Side-chain chemistry of an antibody Fv against an archaeal PemK/MazF toxin

The site on this archaeal PemK/MazF family toxin, from a type II toxin-antitoxin system, posed a mixed chemical problem. Hydrophobic side chains lay among charged ones, beside a glycine-rich loop that offered mostly backbone, so a binder had to cover nonpolar surface while satisfying nearby polar groups. All structures and binding effects here were computed, not measured, and may be mistaken.

Toxin sequence: MKINYKPNGGGPAKRNPPKQWEVWLADAPFGAEGKKRCPVLVGKRGGMSYAVYEIIPSSLRGGQDVVITDLLRCGLEKPSAVRVRSSASIEMNAFVQKMGDLDQADISKCISAMR

Starting Fv: VH: EVQLVESGGGLVQPGGSLRLSCAASGFTFAFHNMNWVRQAPGKGLEWVGEIQKPSQGSTTHYAESVKGRFTISRDDSKNSLYLQMNSLKTEDTAVYYCARFGLPYDWGGDPSYLIQPWGQGTTVTVSS VL: DIVMTQTPLSLSVTPGQPASISCKSSQSLQNTTTVTLLNWVLQKPGQSPQRLIYEVSNRDSGVPDRFSGSGSGTDFTLKISRVEAEDVGVYYCMQSYDYYTFGQGTKLEIK

Backbone model:
Amino acid sequence: MKINYKPNGGGPAKRNPPKQWEVWLADAPFGAEGKKRCPVLVGKRGGMSYAVYEIIPSSLRGGQDVVITDLLRCGLEKPSAVRVRSSASIEMNAFVQKMGDLDQADISKCISAMR
Amino acid sequence: EVQLVESGGGLVQPGGSLRLSCAASGFTFAFHNMNWVRQAPGKGLEWVGEIQKPSQGSTTHYAESVKGRFTISRDDSKNSLYLQMNSLKTEDTAVYYCARFGLPYDWGGDPSYLIQPWGQGTTVTVSS
Amino acid sequence: DIVMTQTPLSLSVTPGQPASISCKSSQSLQNTTTVTLLNWVLQKPGQSPQRLIYEVSNRDSGVPDRFSGSGSGTDFTLKISRVEAEDVGVYYCMQSYDYYTFGQGTKLEIK
Repeated sequence: MKINYKPNGGGPAKRNPPKQWEVWLADAPFGAEGKKRCPVLVGKRGGMSYAVYEIIPSSLRGGQDVVITDLLRCGLEKPSAVRVRSSASIEMNAFVQKMGDLDQADISKCISAMR
Repeated sequence: EVQLVESGGGLVQPGGSLRLSCAASGFTFAFHNMNWVRQAPGKGLEWVGEIQKPSQGSTTHYAESVKGRFTISRDDSKNSLYLQMNSLKTEDTAVYYCARFGLPYDWGGDPSYLIQPWGQGTTVTVSS
Repeated sequence: DIVMTQTPLSLSVTPGQPASISCKSSQSLQNTTTVTLLNWVLQKPGQSPQRLIYEVSNRDSGVPDRFSGSGSGTDFTLKISRVEAEDVGVYYCMQSYDYYTFGQGTKLEIK
């Protein structure tokens, strides 16, 4: 099956594969009934798949979730947090659209919280 | 309430220029890609162009029919979208709409972007 | 550019009867294995356009369930199970796979 990867909503005609620390809209298995379309933080690539972390409203965060401080850089309109202790593995064809990039300070917080 | 309000339409001669504005309210403008769509009298909808949100570099893309003549810009501090139209032709006569297109998604169980707002339009007439 | 072709371009329907509008794209609109970027937009007389259906079959908030969308790849259909007077207007299919392109529109009239 051939997968054509293009940005949703008329983004750039050419786009790169997801990279670690980018924020993407993706179809990921964080829903109660399986996959849901949600913002994710891109983790490490493992062969043909990527680790991703769910991004949630910060009002729903728990103890180890990391609050995102630079929402504009991420393209996240509402107060958000990264659920760093819960990851999923998804393939490139599950990434729908790049939203933005996690700021360096927030990356550092995520690295610290992952230990 | 999400609203988009266009302004700046009017009568202009062929070869002239005109600048349209779109004022946004009820959402945080800087987080959204924005689009212009036009409709010639008695005709269908035609996409004009898009400007992406700052997190994606605020890049622009245009329909071939307007490329090189029209420029889309945004001022996120004023929640405003602009369309600069140069070298206008009679076939540019239309109602011009601004619109927010986007994909719905699940945000922690809260459906977002289920609304696709369009403005009421502003009329541009290009004639001698 | 992706070309969107609608048929018919005009449709006259007796109230209470079904209506069906076809839309064909010049290339596949499948974005992911589960996402196909085909939308339906309605412009009622004297009004701005508004989206009815996104991703082939998902109704926007407030859209009656008599509207249904279906299709895959390049072939799509909008159906109205029982046309009502408030349904008059022009229906456009719109691809959102590579920027945006509208079909020519289908004018729905009563009678």

Numbering is sequential along each chain and follows no antibody scheme. Antibody residues are labelled heavy or light, and unlabelled residues belong to the toxin. Each variant was compared with the reference, the best design up to that point.

Predicted affinity was essentially unchanged by heavy p.Phe31Ile/light p.Ser96Thr. In CDR-H1, isoleucine kept the phenylalanine's contacts with Leu72, Gly75, Leu76 and Glu77 but missed Leu71, while light position 96 stayed peripheral. The aromatic ring therefore seemed dispensable. Heavy Ser55 and heavy Gln56 lost hydrogen bonds to the Met99 and Lys98 backbone, and heavy Lys53 gained one to Met99. The starting design remained the reference.

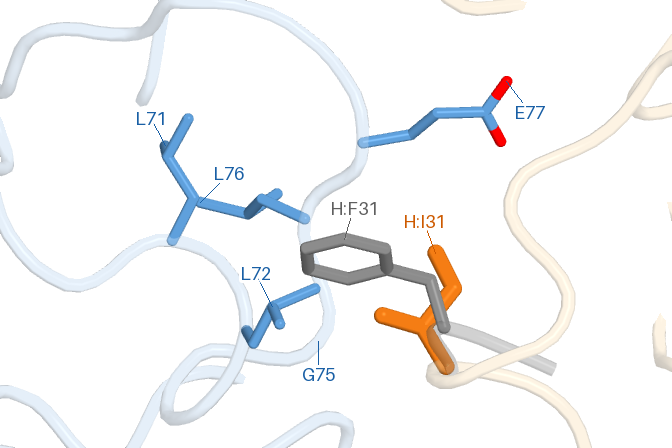
Heavy p.Phe31Ile beside Leu71, Leu72, Leu76 and Glu77, with the old side chain gray, the new one orange and toxin residues blue. The close-ups each come from a single predicted structure, whose polar contacts are dashed; a bond that most other predictions lack is treated as absent in the text.

Heavy p.Phe31Met/p.Asp106Pro was predicted to destabilize the complex. Methionine made the same contacts as the tolerated isoleucine, which cast suspicion on the proline. In CDR-H3, heavy Asp106 had rested against Lys36 and formed a main-chain hydrogen bond with Arg37. Proline, which restricts the backbone and lacks an amide hydrogen, kept neither interaction, and the Fv shifted.

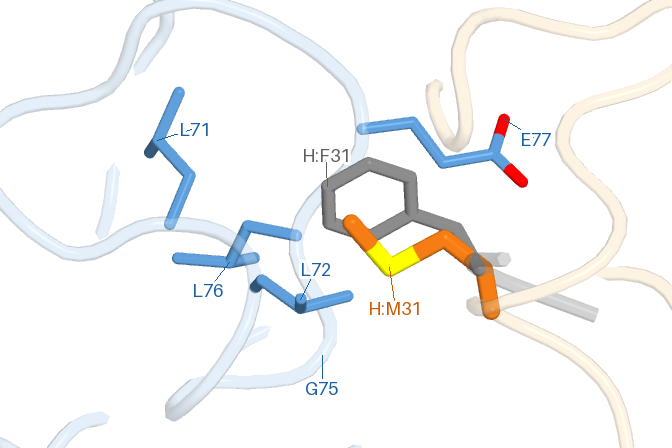
Heavy p.Phe31Met with Leu71, Leu72, Gly75, Leu76 and Glu77.

The heavy p.Leu103Gln/light p.Asp98Gln variant was less likely to bind, by the model. Heavy Leu103 in CDR-H3 had touched Asn8, Leu25 and Val96, whereas the polar glutamine retained only Val96. Neutralizing light Asp98 in CDR-L3 removed its salt bridge with Lys6. Either loss could have been responsible.

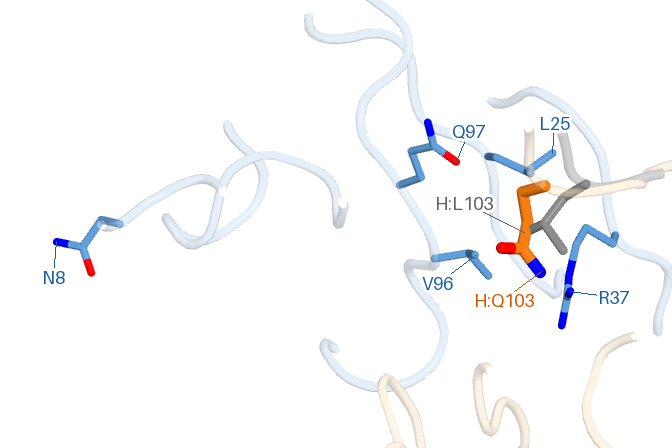
Heavy p.Leu103Gln among Asn8, Leu25, Arg37, Val96 and Gln97.

With heavy p.Lys53Trp/p.Ser55Trp, predicted affinity fell. Both CDR-H2 tryptophans found surface to cover, the first at Gly75 and the second at Leu72 and Arg73. However, the serine's bond to the Met99 backbone disappeared, the Fv moved, and heavy Thr28 lost its bond to Glu77. The large rings may have displaced more than they contributed.

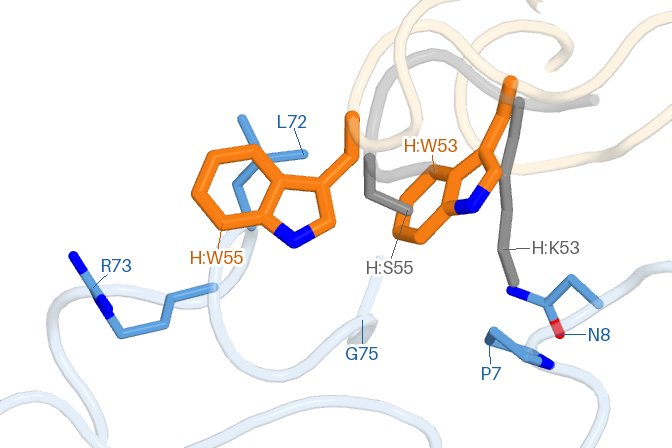
Heavy p.Lys53Trp/p.Ser55Trp near Leu72, Arg73 and Gly75, with the old binder superimposed on the new pose.

Heavy p.Gln56Arg/light p.Glu55Trp was expected to hurt severely. Heavy Gln56 had bonded to the Lys98 backbone, and light Glu55 in CDR-L2 had formed a salt bridge with Arg37. The variant could not be placed reliably, so its contacts were unknown. Adding positive charge near a lysine and removing an arginine's acidic partner were both plausible liabilities.

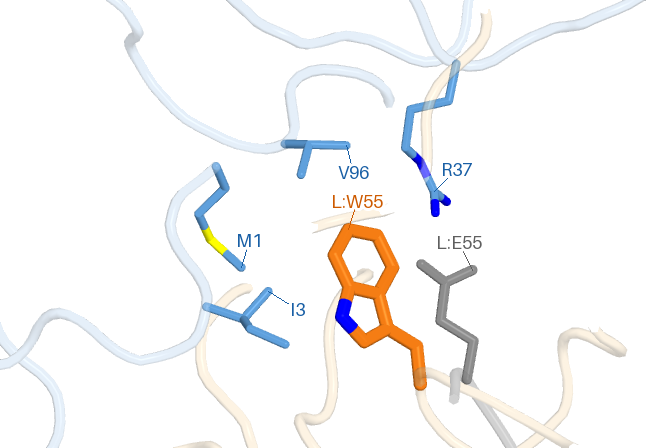
Light p.Glu55Trp with Met1, Ile3, Arg37 and Val96.

Predicted affinity was lower for light p.Thr33Tyr/p.Tyr97Thr. The new CDR-L1 tyrosine covered Met1, Lys2 and Ile3, a segment that threonine had only grazed, while light position 97 exchanged packing against Lys6 for a hydrogen bond from its own backbone. The Fv shifted and the CDR-H2 bonds to Lys98 and Met99 were lost, so local gains may have been offset elsewhere.

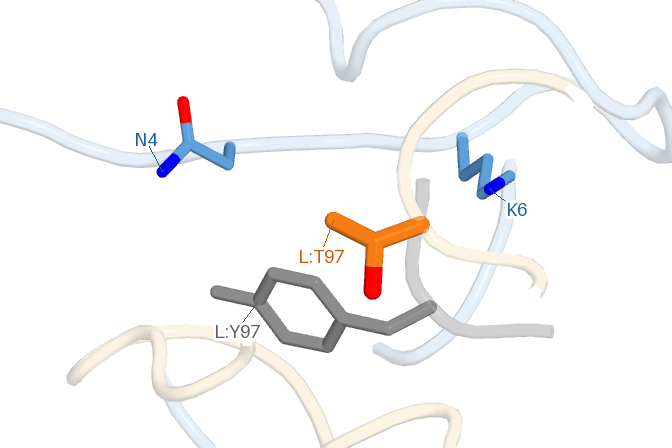
Light p.Tyr97Thr beside Asn4 and Lys6.

With light p.Thr33Ser/p.Tyr99Gly, predicted affinity rose, and this variant became the reference. Light Ser33 settled against Asn93. In CDR-L3, light Tyr99 had lain against Gly10 and Gly11, whereas glycine made a main-chain hydrogen bond with Tyr5, which also engaged heavy Glu50 and heavy Gln52 in a shifted pose. Removing the ring may have let the backbones approach, although neither mutation was tested alone against the starting design.

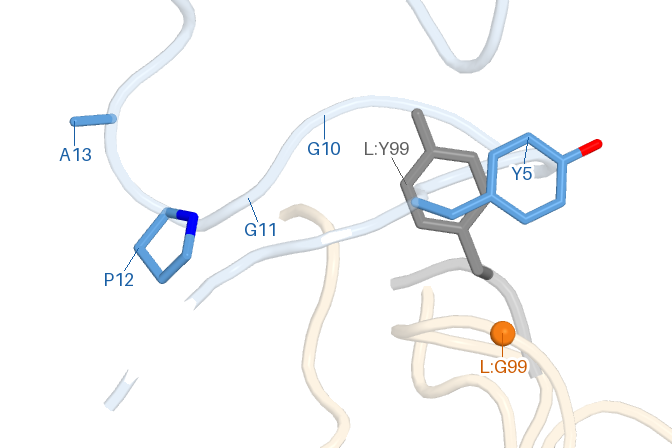
Light p.Tyr99Gly with Tyr5 and the loop from Gly10 to Ala13.

Light p.Asn31Leu was predicted to stabilize the complex and was carried forward. In CDR-L1, asparagine had bonded to the Asn8 backbone, while leucine lay against Pro12, Arg15 and Val96. The pose changed again, giving up the heavy-chain bonds to Tyr5 and bringing heavy His61 onto Gly9 and Gly10. The gain belonged to this single mutation, probably because leucine suited the nonpolar proline and valine surfaces.

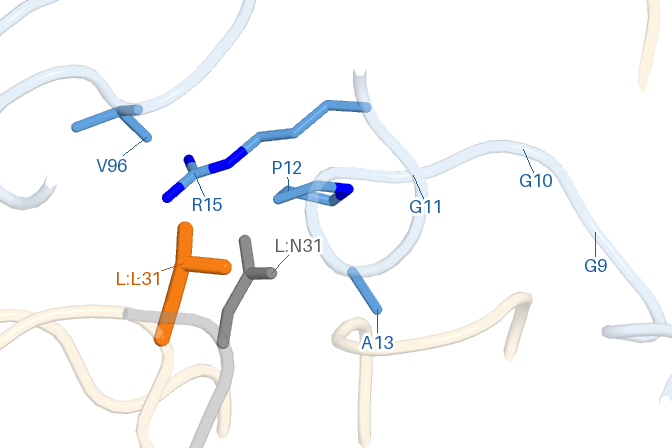
Light p.Asn31Leu among Pro12, Ala13, Arg15 and Val96.

By the model, heavy p.Phe31Asn/p.Ser55Gln was much less likely to bind. Asparagine bonded to the Leu76 backbone but abandoned the phenylalanine's packing with Leu71 and Leu72. Glutamine bonded to the Leu72 backbone in place of the serine's contacts with Arg73 and Met99. The new hydrogen bonds apparently could not make up for the lost hydrophobic cover and serine fit.

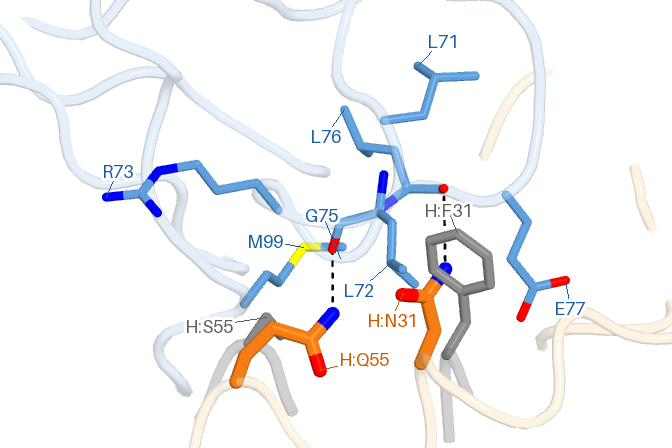
Heavy p.Phe31Asn/p.Ser55Gln with Leu71, Leu72, Arg73, Leu76 and Met99.

Predicted affinity fell sharply with heavy p.Glu50Ser/p.Ser55Phe. Shortening heavy Glu50 in CDR-H2 moved its packing and hydrogen bond from Gly10 to Gly9. Phenylalanine touched Arg73 and Gly100 but had no hydroxyl to offer the Met99 backbone, and neighbouring heavy Gln56 lost its bond to Lys98. Bulk at heavy position 55 was again a possible cause.

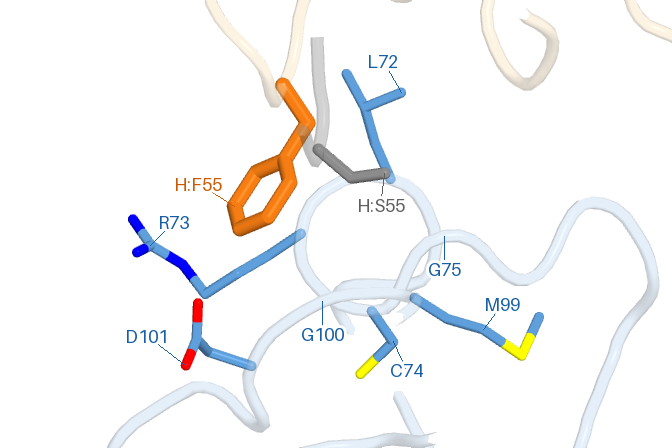
Heavy p.Ser55Phe near Leu72, Arg73, Met99 and Gly100.

Heavy p.Ala30Glu/p.Lys53Met was expected to hurt. The CDR-H1 glutamate made fuller contact with Leu72 than alanine had, and methionine, like the lysine before it, scarcely reached the toxin. Placing a charge beside a leucine may have been costly, but these modest contact changes did not clearly explain the result.

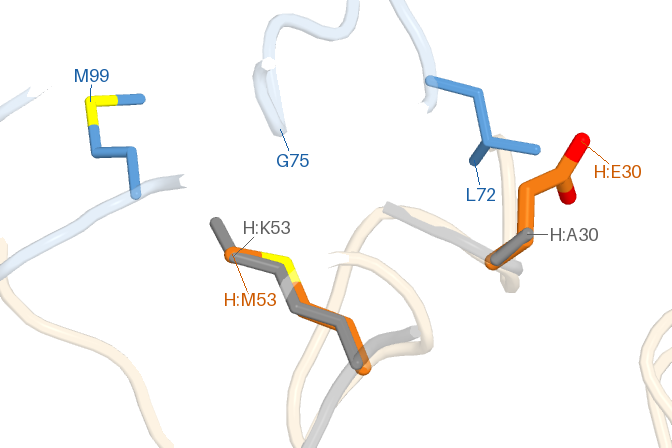
Heavy p.Ala30Glu/p.Lys53Met with Leu72, Gly75 and Met99.

Light p.Leu31Asn/p.Gly99Tyr, which restored two starting residues, was predicted to destabilize the complex greatly. Asparagine bonded to the Val96 backbone but gave up the leucine's packing with Pro12, Arg15 and Val96. Tyrosine lay against Gly9 and Gly10 without the main-chain bond that glycine had by then formed with Gly10. Light Ser33, still present, evidently could not sustain the earlier gains alone.

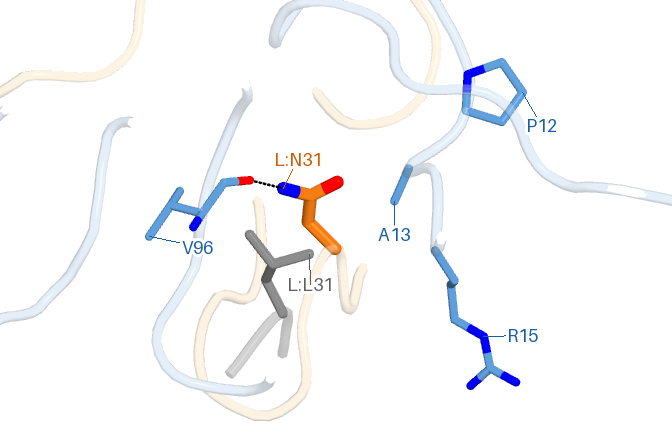
Light p.Leu31Asn among Pro12, Ala13, Arg15 and Val96.

For heavy p.Glu50Gln/light p.Val35Gln, predicted affinity was lower. Heavy Gln50 touched Pro12 instead of bonding to the Gly10 backbone, and light Gln35 in CDR-L1 met Val96 more closely than valine had. In the altered pose, light Leu31 left Pro12 and heavy His61 left Gly9 and Gly10, suggesting a poorer fit to the glycine-rich loop.

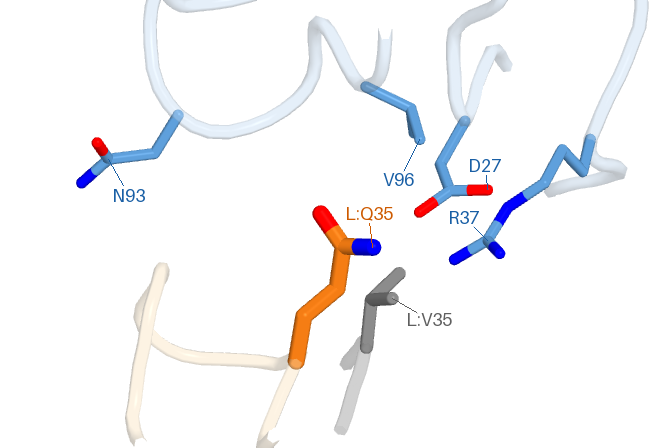
Light p.Val35Gln with Asp27, Arg37, Asn93 and Val96.

Heavy p.Ser55Thr/light p.Thr32His made binding less likely, by the model. Despite retaining a hydroxyl, the branched threonine contacted Leu72 and lost the serine's interactions with Arg73 and Met99. In CDR-L1, light Thr32 had rested on Asn93, whereas histidine only brushed Arg15. The Fv shifted, and either mutation could have contributed.

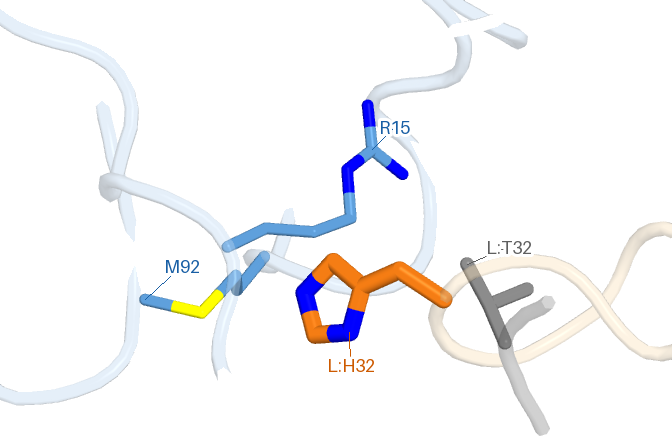
Light p.Thr32His near Arg15 and Met92, with the old binder superimposed on the new pose.

Heavy p.Met34Ile/p.Tyr105Phe was expected to help and became the reference. Heavy position 34 made no consistent toxin contact with either side chain, and the CDR-H3 phenylalanine kept the tyrosine's contacts with Leu25, Arg37, Pro39 and Met99. Elsewhere, heavy Leu103 reached Pro12 and heavy Tyr113 bonded to the Glu77 and Lys78 backbone, although heavy Asp106 lost its bond to Arg37. Removing a hydroxyl from largely nonpolar surroundings may have been favorable, but an indirect effect of the isoleucine remained possible.

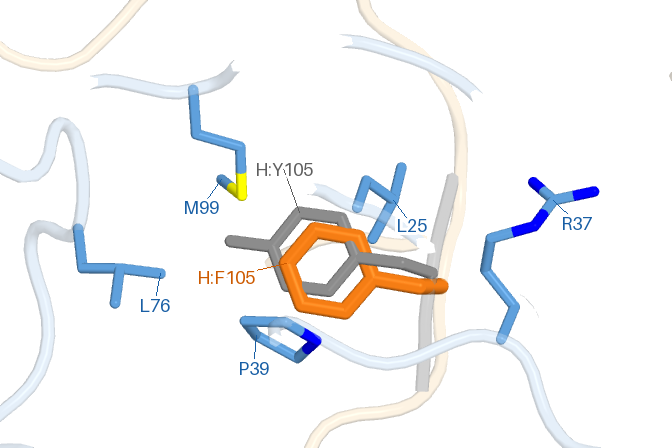
Heavy p.Tyr105Phe among Leu25, Arg37, Pro39, Leu76 and Met99.

Predicted affinity was far lower with heavy p.Gln56Tyr/light p.Val35Leu. Tyrosine preserved the glutamine's bond to the Lys98 backbone and added packing with Met99, while leucine drew closer to Val96. The Fv nevertheless moved, separating heavy Ser55 from Arg73 and heavy His61 from Gly9 and breaking the bond from heavy Lys53 to Gly75. The larger side chains may have fitted only at the expense of the wider interface.

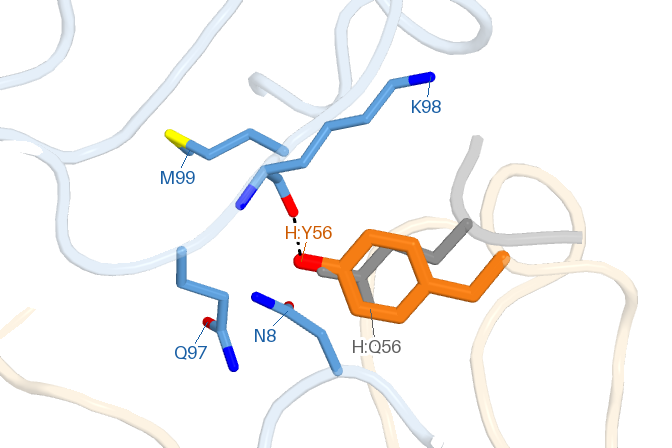
Heavy p.Gln56Tyr with Asn8, Gln97, Lys98 and Met99.

The best design combined heavy p.Met34Ile/p.Tyr105Phe with light p.Asn31Leu/p.Thr33Ser/p.Tyr99Gly. Its predicted affinity was far higher than that of the starting Fv, and its interface was modelled with confidence.

Final Fv: VH: EVQLVESGGGLVQPGGSLRLSCAASGFTFAFHNINWVRQAPGKGLEWVGEIQKPSQGSTTHYAESVKGRFTISRDDSKNSLYLQMNSLKTEDTAVYYCARFGLPFDWGGDPSYLIQPWGQGTTVTVSS VL: DIVMTQTPLSLSVTPGQPASISCKSSQSLQLTSTVTLLNWVLQKPGQSPQRLIYEVSNRDSGVPDRFSGSGSGTDFTLKISRVEAEDVGVYYCMQSYDGYTFGQGTKLEIK

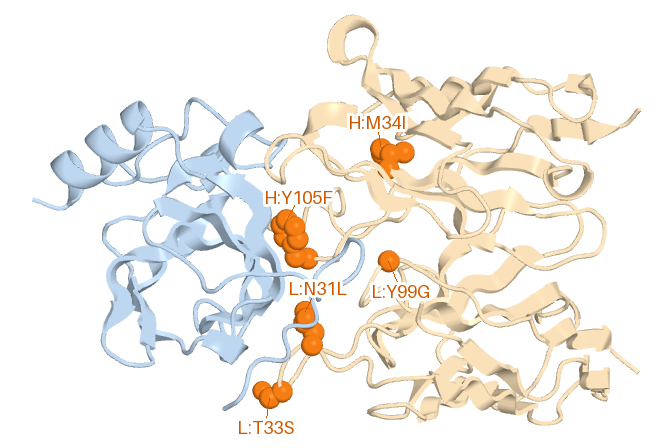
The whole final complex, with the toxin pale blue, the Fv pale orange and side chains that differ from the start as orange spheres.

Overall, the predictions favored a hydrophobic CDR-H3, with heavy Leu103 and heavy Phe105 over Leu25 and the unvaried heavy Trp107 against Pro39, Ile55, Ile56 and Pro57. They also favored nonpolar side chains at heavy position 31, facing Leu72 and Leu76, and at light position 31, facing Pro12 and Val96. Light Leu31 was the only mutation tested singly, so the other preferences were inferred from pairs. These included small residues at light positions 33 and 99, serine at heavy position 55, glutamine at heavy position 56, and an acid at light position 55 opposite Arg37.

The predictions disfavored polar replacements at the hydrophobic positions, proline at heavy position 106 and added bulk in CDR-H2, where every variant that replaced heavy Ser55 fared worse. Larger side chains often gained contacts of their own while the modelled complex lost others, so preserving the surrounding fit appeared to matter more than covering additional surface.